Designing a nanobody against bacterial acylphosphatase

The surface this binder covers on bacterial acylphosphatase consists of a β-strand and the helix beside it, where charged side chains surround a few hydrophobic ones. The binder is a 125-residue nanobody.

Target sequence: MRSVKLKIYGKVQGVYFRVHTQENARQLSLNGYVKNCPDGTVEALAEGDDKNVEAFIEWCRKGPIEASVLRVDIHESTVKNYSGFAILRD

Starting binder sequence: QVQLQESGGGTVQPGGSLKLSCSAAPELTISNYNMGWFRQAPGQEREFVAGISKDGIIAYYADSVKGRFTISRDNAMNAVYLQMNSVKAEDTAVYYCAAKRSELYFRREETYDYWGQGTQVTVSS

Predicted complex (target, then binder):
């Protein structure tokens, strides 16, 4: 059981990033959230099985086809036992 | 064996900044490696600080340094860097640069194939 928080840089807002992130997280049985940040970045928190967290990180490196991911900064977070994976309003 | 050499350590006041560098011997082309920084304070286990993927896109940070430290790499200069801002007394440690071919588990020191000798950072007023 692992929890990570990601800050995703690039052309990542207005390109369906959050919708695709939610879809990918749900397919990987991960809980947490994704949101747009005022500084133009996307923030995500994903918690679940270690292998599935790693697969989620790799997906975020690529992003959806409309996005251009330049950098993903990751730090460990405390498991908070989120229910499902939500898109949060900024 | 290929060598990594850290530099840029020294004494810095709390709240100050310091930039560490890690240069690889000519036989090691770091563009083929994922890189990490670890640190060890006296009497403590060595701990992960930051890691960066070989293409520079993914960076991992220990929670204790989040928002304060930035890892970067310059493959043309065959070097990786750790920018330390807003330093605290608990940042006092020997800092080690390390290289790995493995793409996973950046926080696990056993996944790293090559290590530097370390550079001392001392935070004191």
């Amino acid at each position: 059981m692992r929890s990570v928080k990601l800050k995703i840089y690039g052309k990542v807002q207005g390109v369906y990033f959050r919708v695709h992130t939610q879809e990918n997280a749900r397919q990987l049985s991960l809980n947490g959230y994704v949101k747009n940040c005022p500084d133009g970045t996307v923030e995500a928190l994903a918690e679940g099985d270690d292998k599935n967290v790693e697969a989620f990180i790799e997906w975020c490196r690529k992003g959806p086809i409309e996005a251009s991911v330049l950098r993903v900064d990751i730090h460990e977070s405390t498991v908070k036992n989120y229910s499902g994976f939500a898109i949060l309003r900024d | 064996q290929v060598q990594l050499q850290e530099s840029g350590g020294g004494t810095v006041q709390p709240g100050g900044s310091l930039k560490l560098s890690c240069s690889a011997a000519p036989e090691l082309t770091i563009s083929n490696y994922n890189m990490g920084w670890f640190r060890q304070a006296p009497g403590q286990e060595r701990e992960f600080v930051a890691g960066i993927s070989k293409d520079g896109i993914i960076a991992y940070y220990a929670d204790s340094v989040k928002g304060r430290f930035t890892i970067s790499r310059d493959n043309a200069m065959n070097a990786v860097y750790l920018q330390m801002n807003s330093v605290k007394a608990e940042d006092t440690a020997v800092y080690y640069c390390a290289a790995k071919r493995s793409e996973l588990y950046f926080r696990r020191e056993e996944t790293y194939d090559y290590w530097g000798q370390g550079t001392q950072v001392t935070v004191s007023s």

Residues are numbered sequentially along each chain, not by an antibody scheme. All structures and binding effects here are computed rather than measured, and they could be mistaken.

At the start, binder Ile57, Ala59 and Tyr61, in and just after CDR2, form backbone hydrogen bonds with target Val72 and Ile74 on the strand. Binder Ile58 rests against target Ile57, Arg61 and Val72, while binder Asp55 forms a salt bridge with target Arg61. From CDR3, Leu104 touches target Glu54 and Arg107 pairs with target Glu76. The starting design is our first running best.

1. Q: Suppose a colleague expects A59M+L104G to bind more poorly than the running best. Does the prediction agree? A: Yes, by a wide margin. Binder Ala59 holds the target strand through its backbone, and Leu104 leans on target Glu54. With methionine and glycine in their places, no reliable binding arrangement emerges, so we have no new contacts to read and cannot divide the blame. Neither substitution is kept.

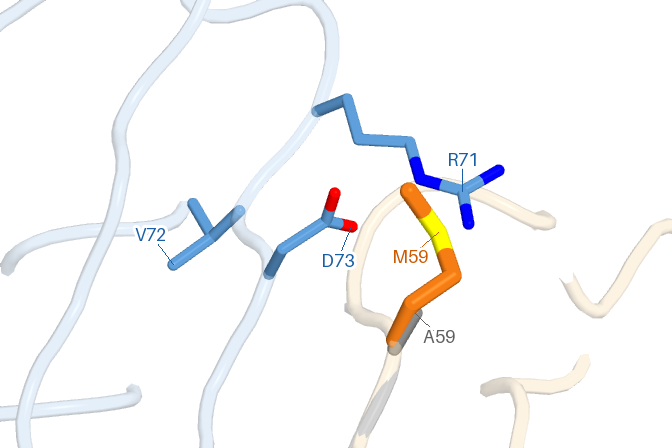
A59M, overlaid on the earlier design's pose, beside target Arg71, Val72 and Asp73; in close-ups the old side chain is gray, the new one orange and target residues blue. The close-ups each come from a single predicted structure, whose polar contacts are dashed; a bond that most other predictions lack is treated as absent in the text.

2. Q: If we make R107Y, do we lose predicted affinity? A: No, we gain it. This CDR3 position gives up its salt bridge to target Glu76, and the tyrosine lies against target Arg2. Elsewhere, binder Tyr105 meets target Glu54, binder Arg108 pairs with target Asp50, and binder Ile58 shifts from target Val72 to Ile74. An uncharged ring may be a better neighbour for Arg2 than another positive charge, and may help the loop settle. This design becomes the running best.

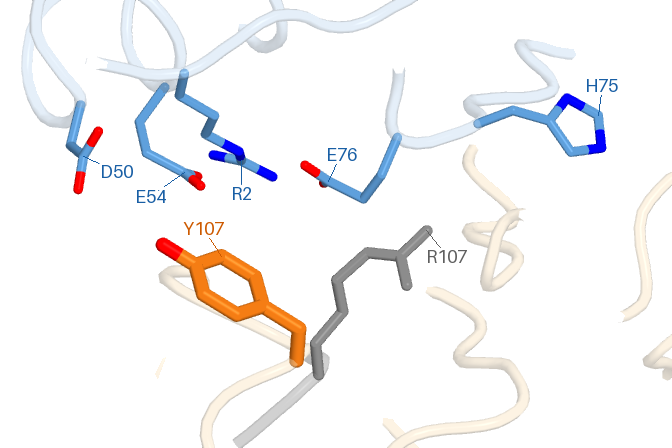
R107Y with target Arg2, Asp50, Glu54, His75 and Glu76.

3. Q: What happens to predicted binding when the binder carries L104G? A: It deteriorates. Leucine covers target Glu54 on the helix, whereas glycine hardly reaches it. A new backbone hydrogen bond from binder Tyr105 to Glu54 does not compensate. The lost packing, perhaps with a floppier CDR3, is the likely cost. Leu104 stays.

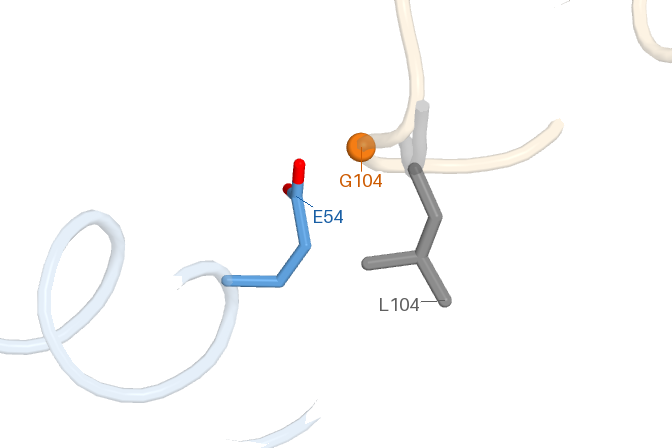
L104G with target Glu54.

4. Q: How does A59V+Y107R stack up against the running best on predicted binding? A: It falls behind. Binder Val59 keeps the backbone bonds and adds contact with target Arg71. The restored Arg107 leaves target Arg2 for Glu76, and binder Ile58 returns from target Ile74 to Val72. Undoing the gain of design 2 could explain the result, so we learn little about valine itself. Both substitutions are dropped.

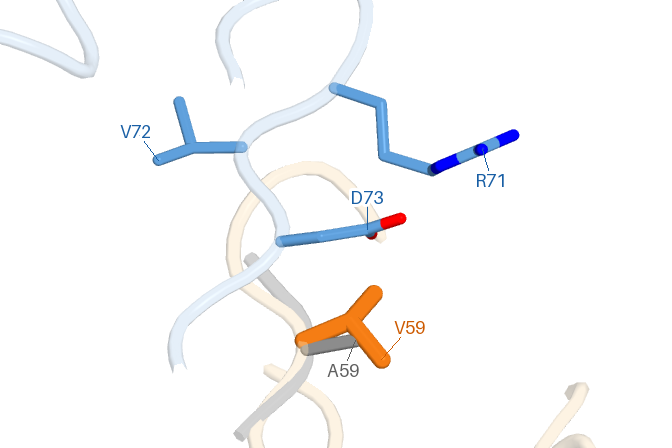
A59V with target Arg71, Val72 and Asp73.

5. Q: Does L104I impair modelled binding? A: No, it is left about intact. Isoleucine sits against target Glu54 as leucine does, and binder Tyr105 adds a backbone hydrogen bond to that residue. Taken with the glycine result, this suggests that the position needs hydrophobic bulk, which can cover glutamate's carbon stem, but tolerates different branching. The running best is unchanged.

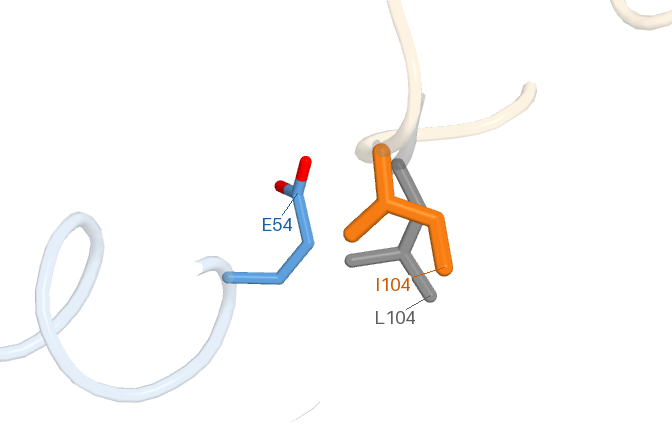
L104I with target Glu54.

6. Q: Which direction does predicted binding move with D55N+I58T? A: It stays roughly flat. In CDR2, Asn55 loses the salt bridge to target Arg61 and finds no lasting partner. Binder Thr58 gives up contact with target Ile57 but still touches Arg61 and Ile74, and it hydrogen-bonds to Arg61. Binder Tyr105 and Tyr107 also reach target Asp50. Gains may offset losses, or the salt bridge may be worth little. Neither substitution is carried forward.

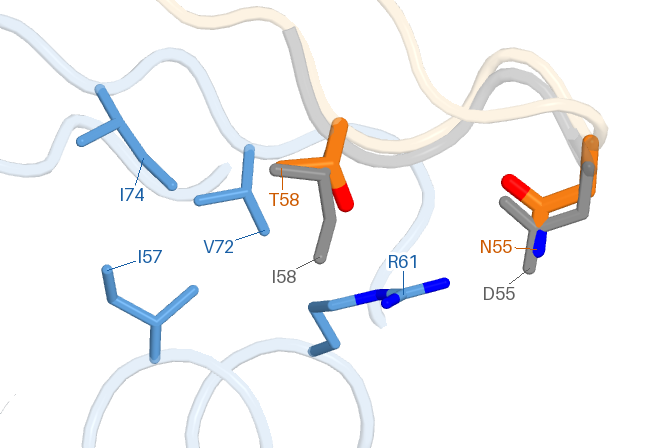
D55N+I58T with target Ile57, Arg61, Val72 and Ile74.

7. Q: Is our colleague justified in expecting Y105R to bind more poorly than the running best? A: No, predicted binding is comparable. Binder Tyr105 rests on target Glu54, and arginine makes no persistent contact despite the acidic residues nearby. Binder Tyr107 also leaves target Arg2 and binder Arg108 loses target Asp50, while binder Ile58 regains target Val72. The contacts do not explain why these losses cost so little. We keep Tyr105.

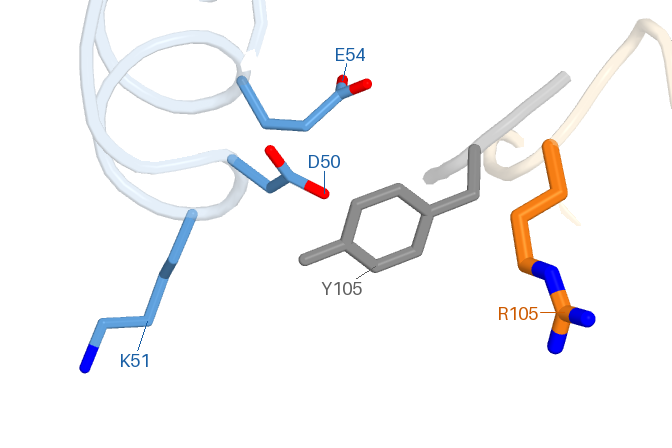
Y105R with target Asp50, Lys51 and Glu54.

8. Q: If we make I57L, is affinity expected to fall? A: No, it is about the same. Binder Ile57 lies against target Arg61 and Arg71. Leucine loses both contacts but preserves the backbone bond to target Val72, so those particular side-chain contacts appear dispensable when the replacement is similarly large and hydrophobic. The running best retains isoleucine.

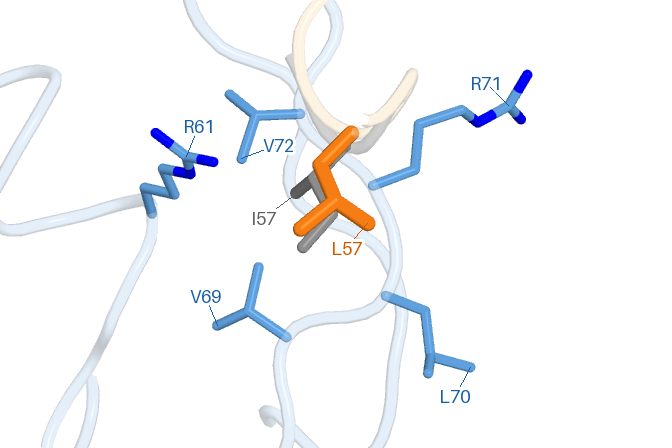
I57L with target Arg61, Val69, Leu70, Arg71 and Val72.

9. Q: What happens to predicted binding when the binder carries A59M? A: It improves. Methionine keeps alanine's backbone bonds to target Val72 and Ile74 and adds packing against target Arg71, plausibly because its flexible chain fits along arginine's carbon stem. Binder Tyr105 now touches target Asp50, and binder Tyr107 hydrogen-bonds to it. This casts suspicion on Gly104 in design 1, although that design also differs at position 107. Met59 joins Tyr107 in the new running best.

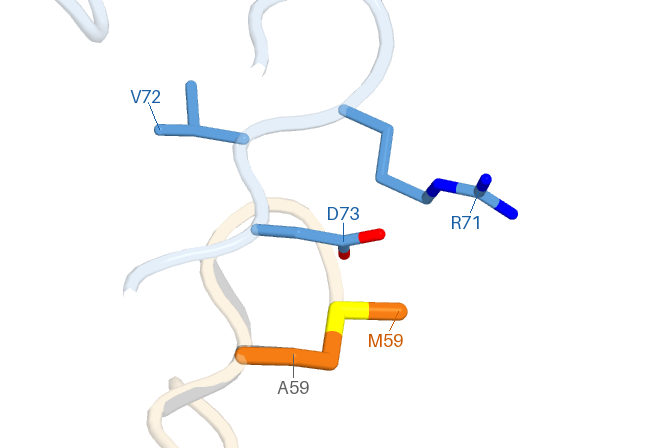
A59M with target Arg71, Val72 and Asp73.

10. Q: Where does D55Y+R108K stand against the running best on predicted binding? A: Far behind. Binder Tyr55 has no stable contact to replace the salt bridge with target Arg61, and the shorter Lys108 only grazes target Asp50. Binder Ile57 also slips off target Arg61, though binder Tyr105 gains a backbone bond to target Glu54. Each salt bridge disappears without clear penalty in design 6 or 7, so the trouble may be losing both, or accommodating the bulky tyrosine. Both substitutions are discarded.

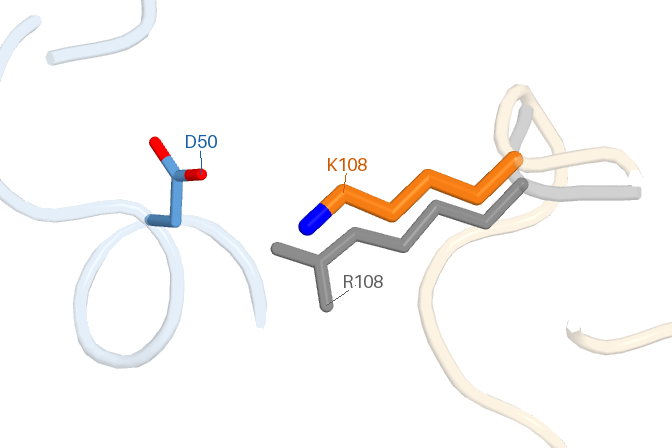
R108K with target Asp50.

11. Q: Does I57T impair predicted binding? A: Yes, it does. Binder Thr57 keeps the backbone bond to target Val72 but loses isoleucine's contacts with target Arg61 and Arg71, while binder Tyr105 gains a backbone bond to target Glu54. Leucine sheds the same contacts without penalty in design 8, so they alone do not explain the drop. Threonine's smaller size and polar hydroxyl may be the difference. The binder keeps Ile57.

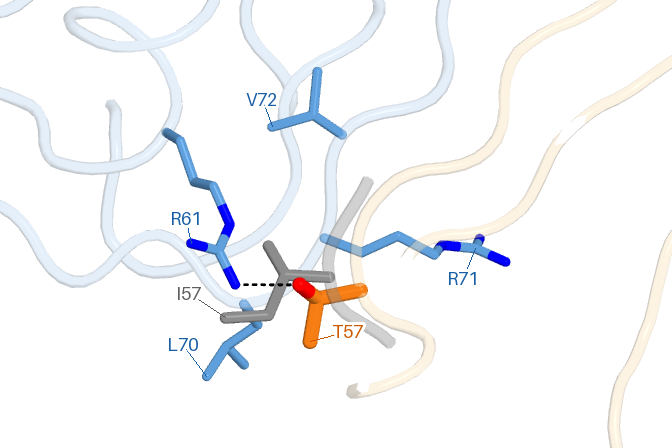
I57T with target Arg61, Leu70, Arg71 and Val72.

12. Q: Which way does modelled binding move with Y107F? A: It stays about level. Removing the hydroxyl ends the hydrogen bond to target Asp50, and the ring trades target Arg2 for Glu76. Binder Tyr61 also loses a backbone bond that it makes with Glu76 in the running best. The ring seems to matter more than its hydroxyl or its exact partner. Tyrosine remains in the running best.

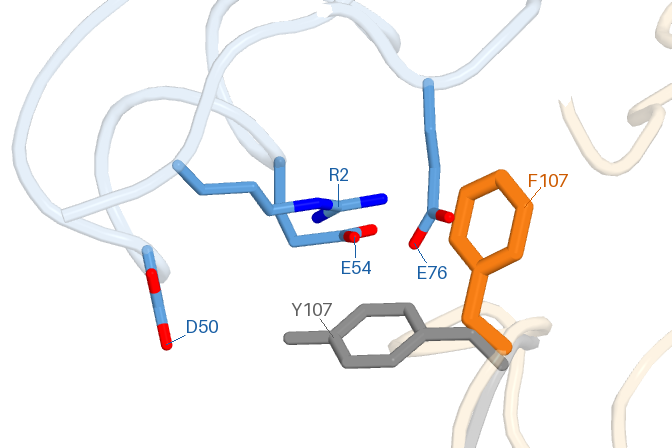
Y107F with target Arg2, Asp50, Glu54 and Glu76.

13. Q: Our colleague thinks Y107W binds more poorly than the running best. Does the prediction bear that out? A: Yes, it does. Tryptophan still touches target Arg2 and adds Glu54, but it loses the hydrogen bond to target Asp50. Phenylalanine manages without that bond, so the larger double ring is the likelier problem, perhaps fitting awkwardly between strand and helix. The substitution is set aside.

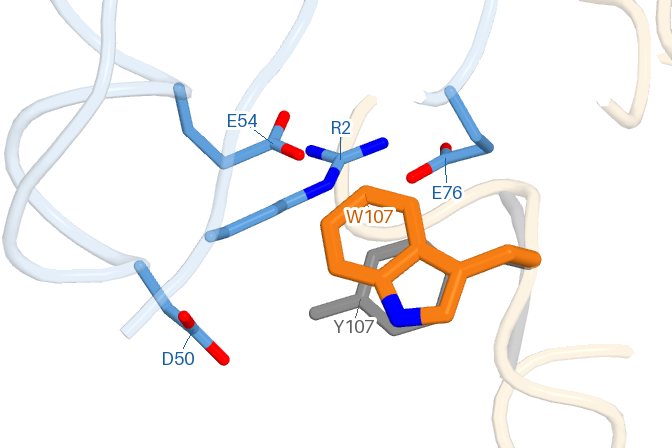
Y107W with target Arg2, Asp50, Glu54 and Glu76.

14. Q: If we make Y60V+R108D, do we lose predicted affinity? A: Yes, a great deal. Binder Tyr60, in CDR2, covers target Ile74, and binder Arg108 pairs with target Asp50. The variant yields no trustworthy pose. Valine may be too short to cover Ile74, and aspartate may repel Asp50, but we cannot separate these possibilities. Neither substitution is kept.

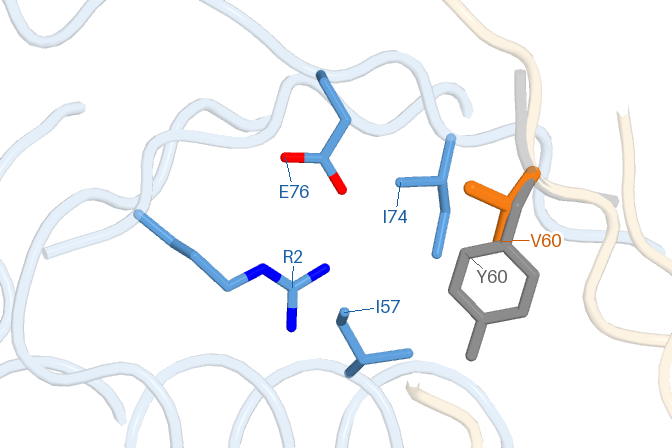
Y60V with target Arg2, Ile57, Ile74 and Glu76.

15. Q: What happens to predicted binding with I58L+Y107F? A: It improves. Binder Ile58 touches target Arg61 and Ile74, and leucine extends this to target Ile57 and Val72. Binder Phe107 exchanges target Arg2 and Asp50 for His75 and Glu76, while binder Tyr61 loses its His75 contact and its backbone bond to Glu76. Because Y107F alone is level in design 12, leucine's better fit between helix and strand probably supplies the gain, though the two may cooperate. Both enter the running best.

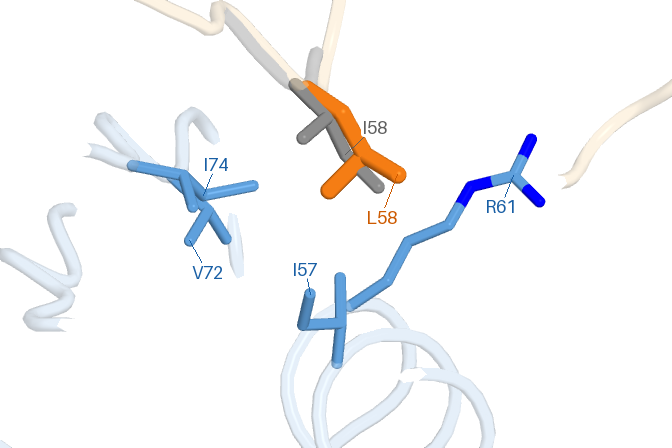
I58L with target Ile57, Arg61, Val72 and Ile74.

16. Q: How does L58Y compare with the running best on predicted binding? A: It is far behind. Tyrosine keeps all of leucine's partners and adds hydrogen bonds to the backbone of target Ile57 and Arg61, and binder Tyr61 regains target His75. In CDR3, however, Leu104 loses target Glu54 and Tyr105 loses target Asp50. The ring may be too large for this hollow and lever the binder away from the helix. Leu58 stays.

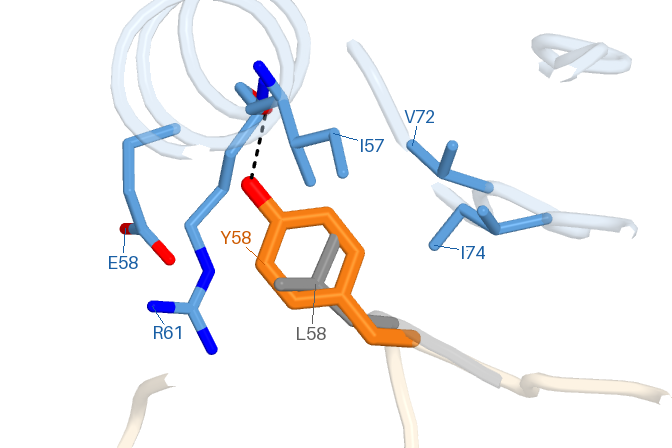
L58Y with target Ile57, Glu58, Arg61, Val72 and Ile74.

The best design overall is design 15, which carries I58L+A59M+R107F relative to the start. It is predicted to bind far better than the starting binder, and its interface is modelled with confidence.

Final binder sequence: QVQLQESGGGTVQPGGSLKLSCSAAPELTISNYNMGWFRQAPGQEREFVAGISKDGILMYYADSVKGRFTISRDNAMNAVYLQMNSVKAEDTAVYYCAAKRSELYFFREETYDYWGQGTQVTVSS

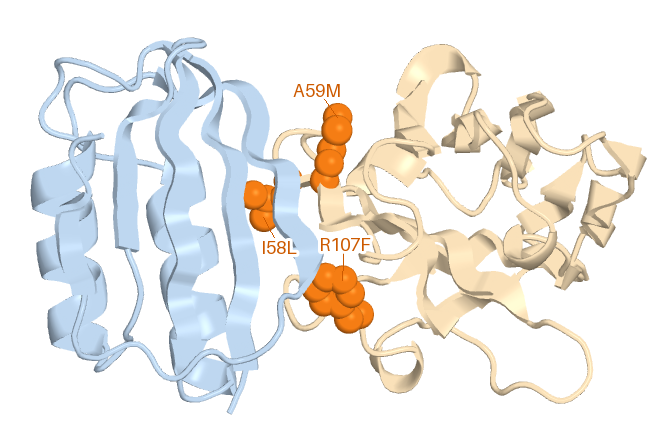
The whole final complex, with the target pale blue, the binder pale orange and side chains that differ from the start as orange spheres.

What does this target want from a binder? The predictions favor backbone pairing of binder positions 57, 59 and 61 with target Val72 and Ile74, supported by hydrophobic side chains of moderate size. They favor isoleucine or leucine at binder 57, methionine at 59 against target Arg71, and leucine at 58 among target Ile57, Arg61, Val72 and Ile74. In CDR3, they favor leucine or isoleucine at 104 over target Glu54 and a single aromatic ring at 107, while 105 is more forgiving. Binder Asp55, Tyr60 and Arg108, facing target Arg61, Ile74 and Asp50 respectively, are prudent to keep, although the evidence comes from paired substitutions.

The predictions argue against threonine at binder 57, tyrosine at 58, glycine at 104, and arginine or tryptophan at 107. On this heavily charged surface, a well-fitted uncharged side chain can be expected to do more than an extra hydrogen bond from one that is too large.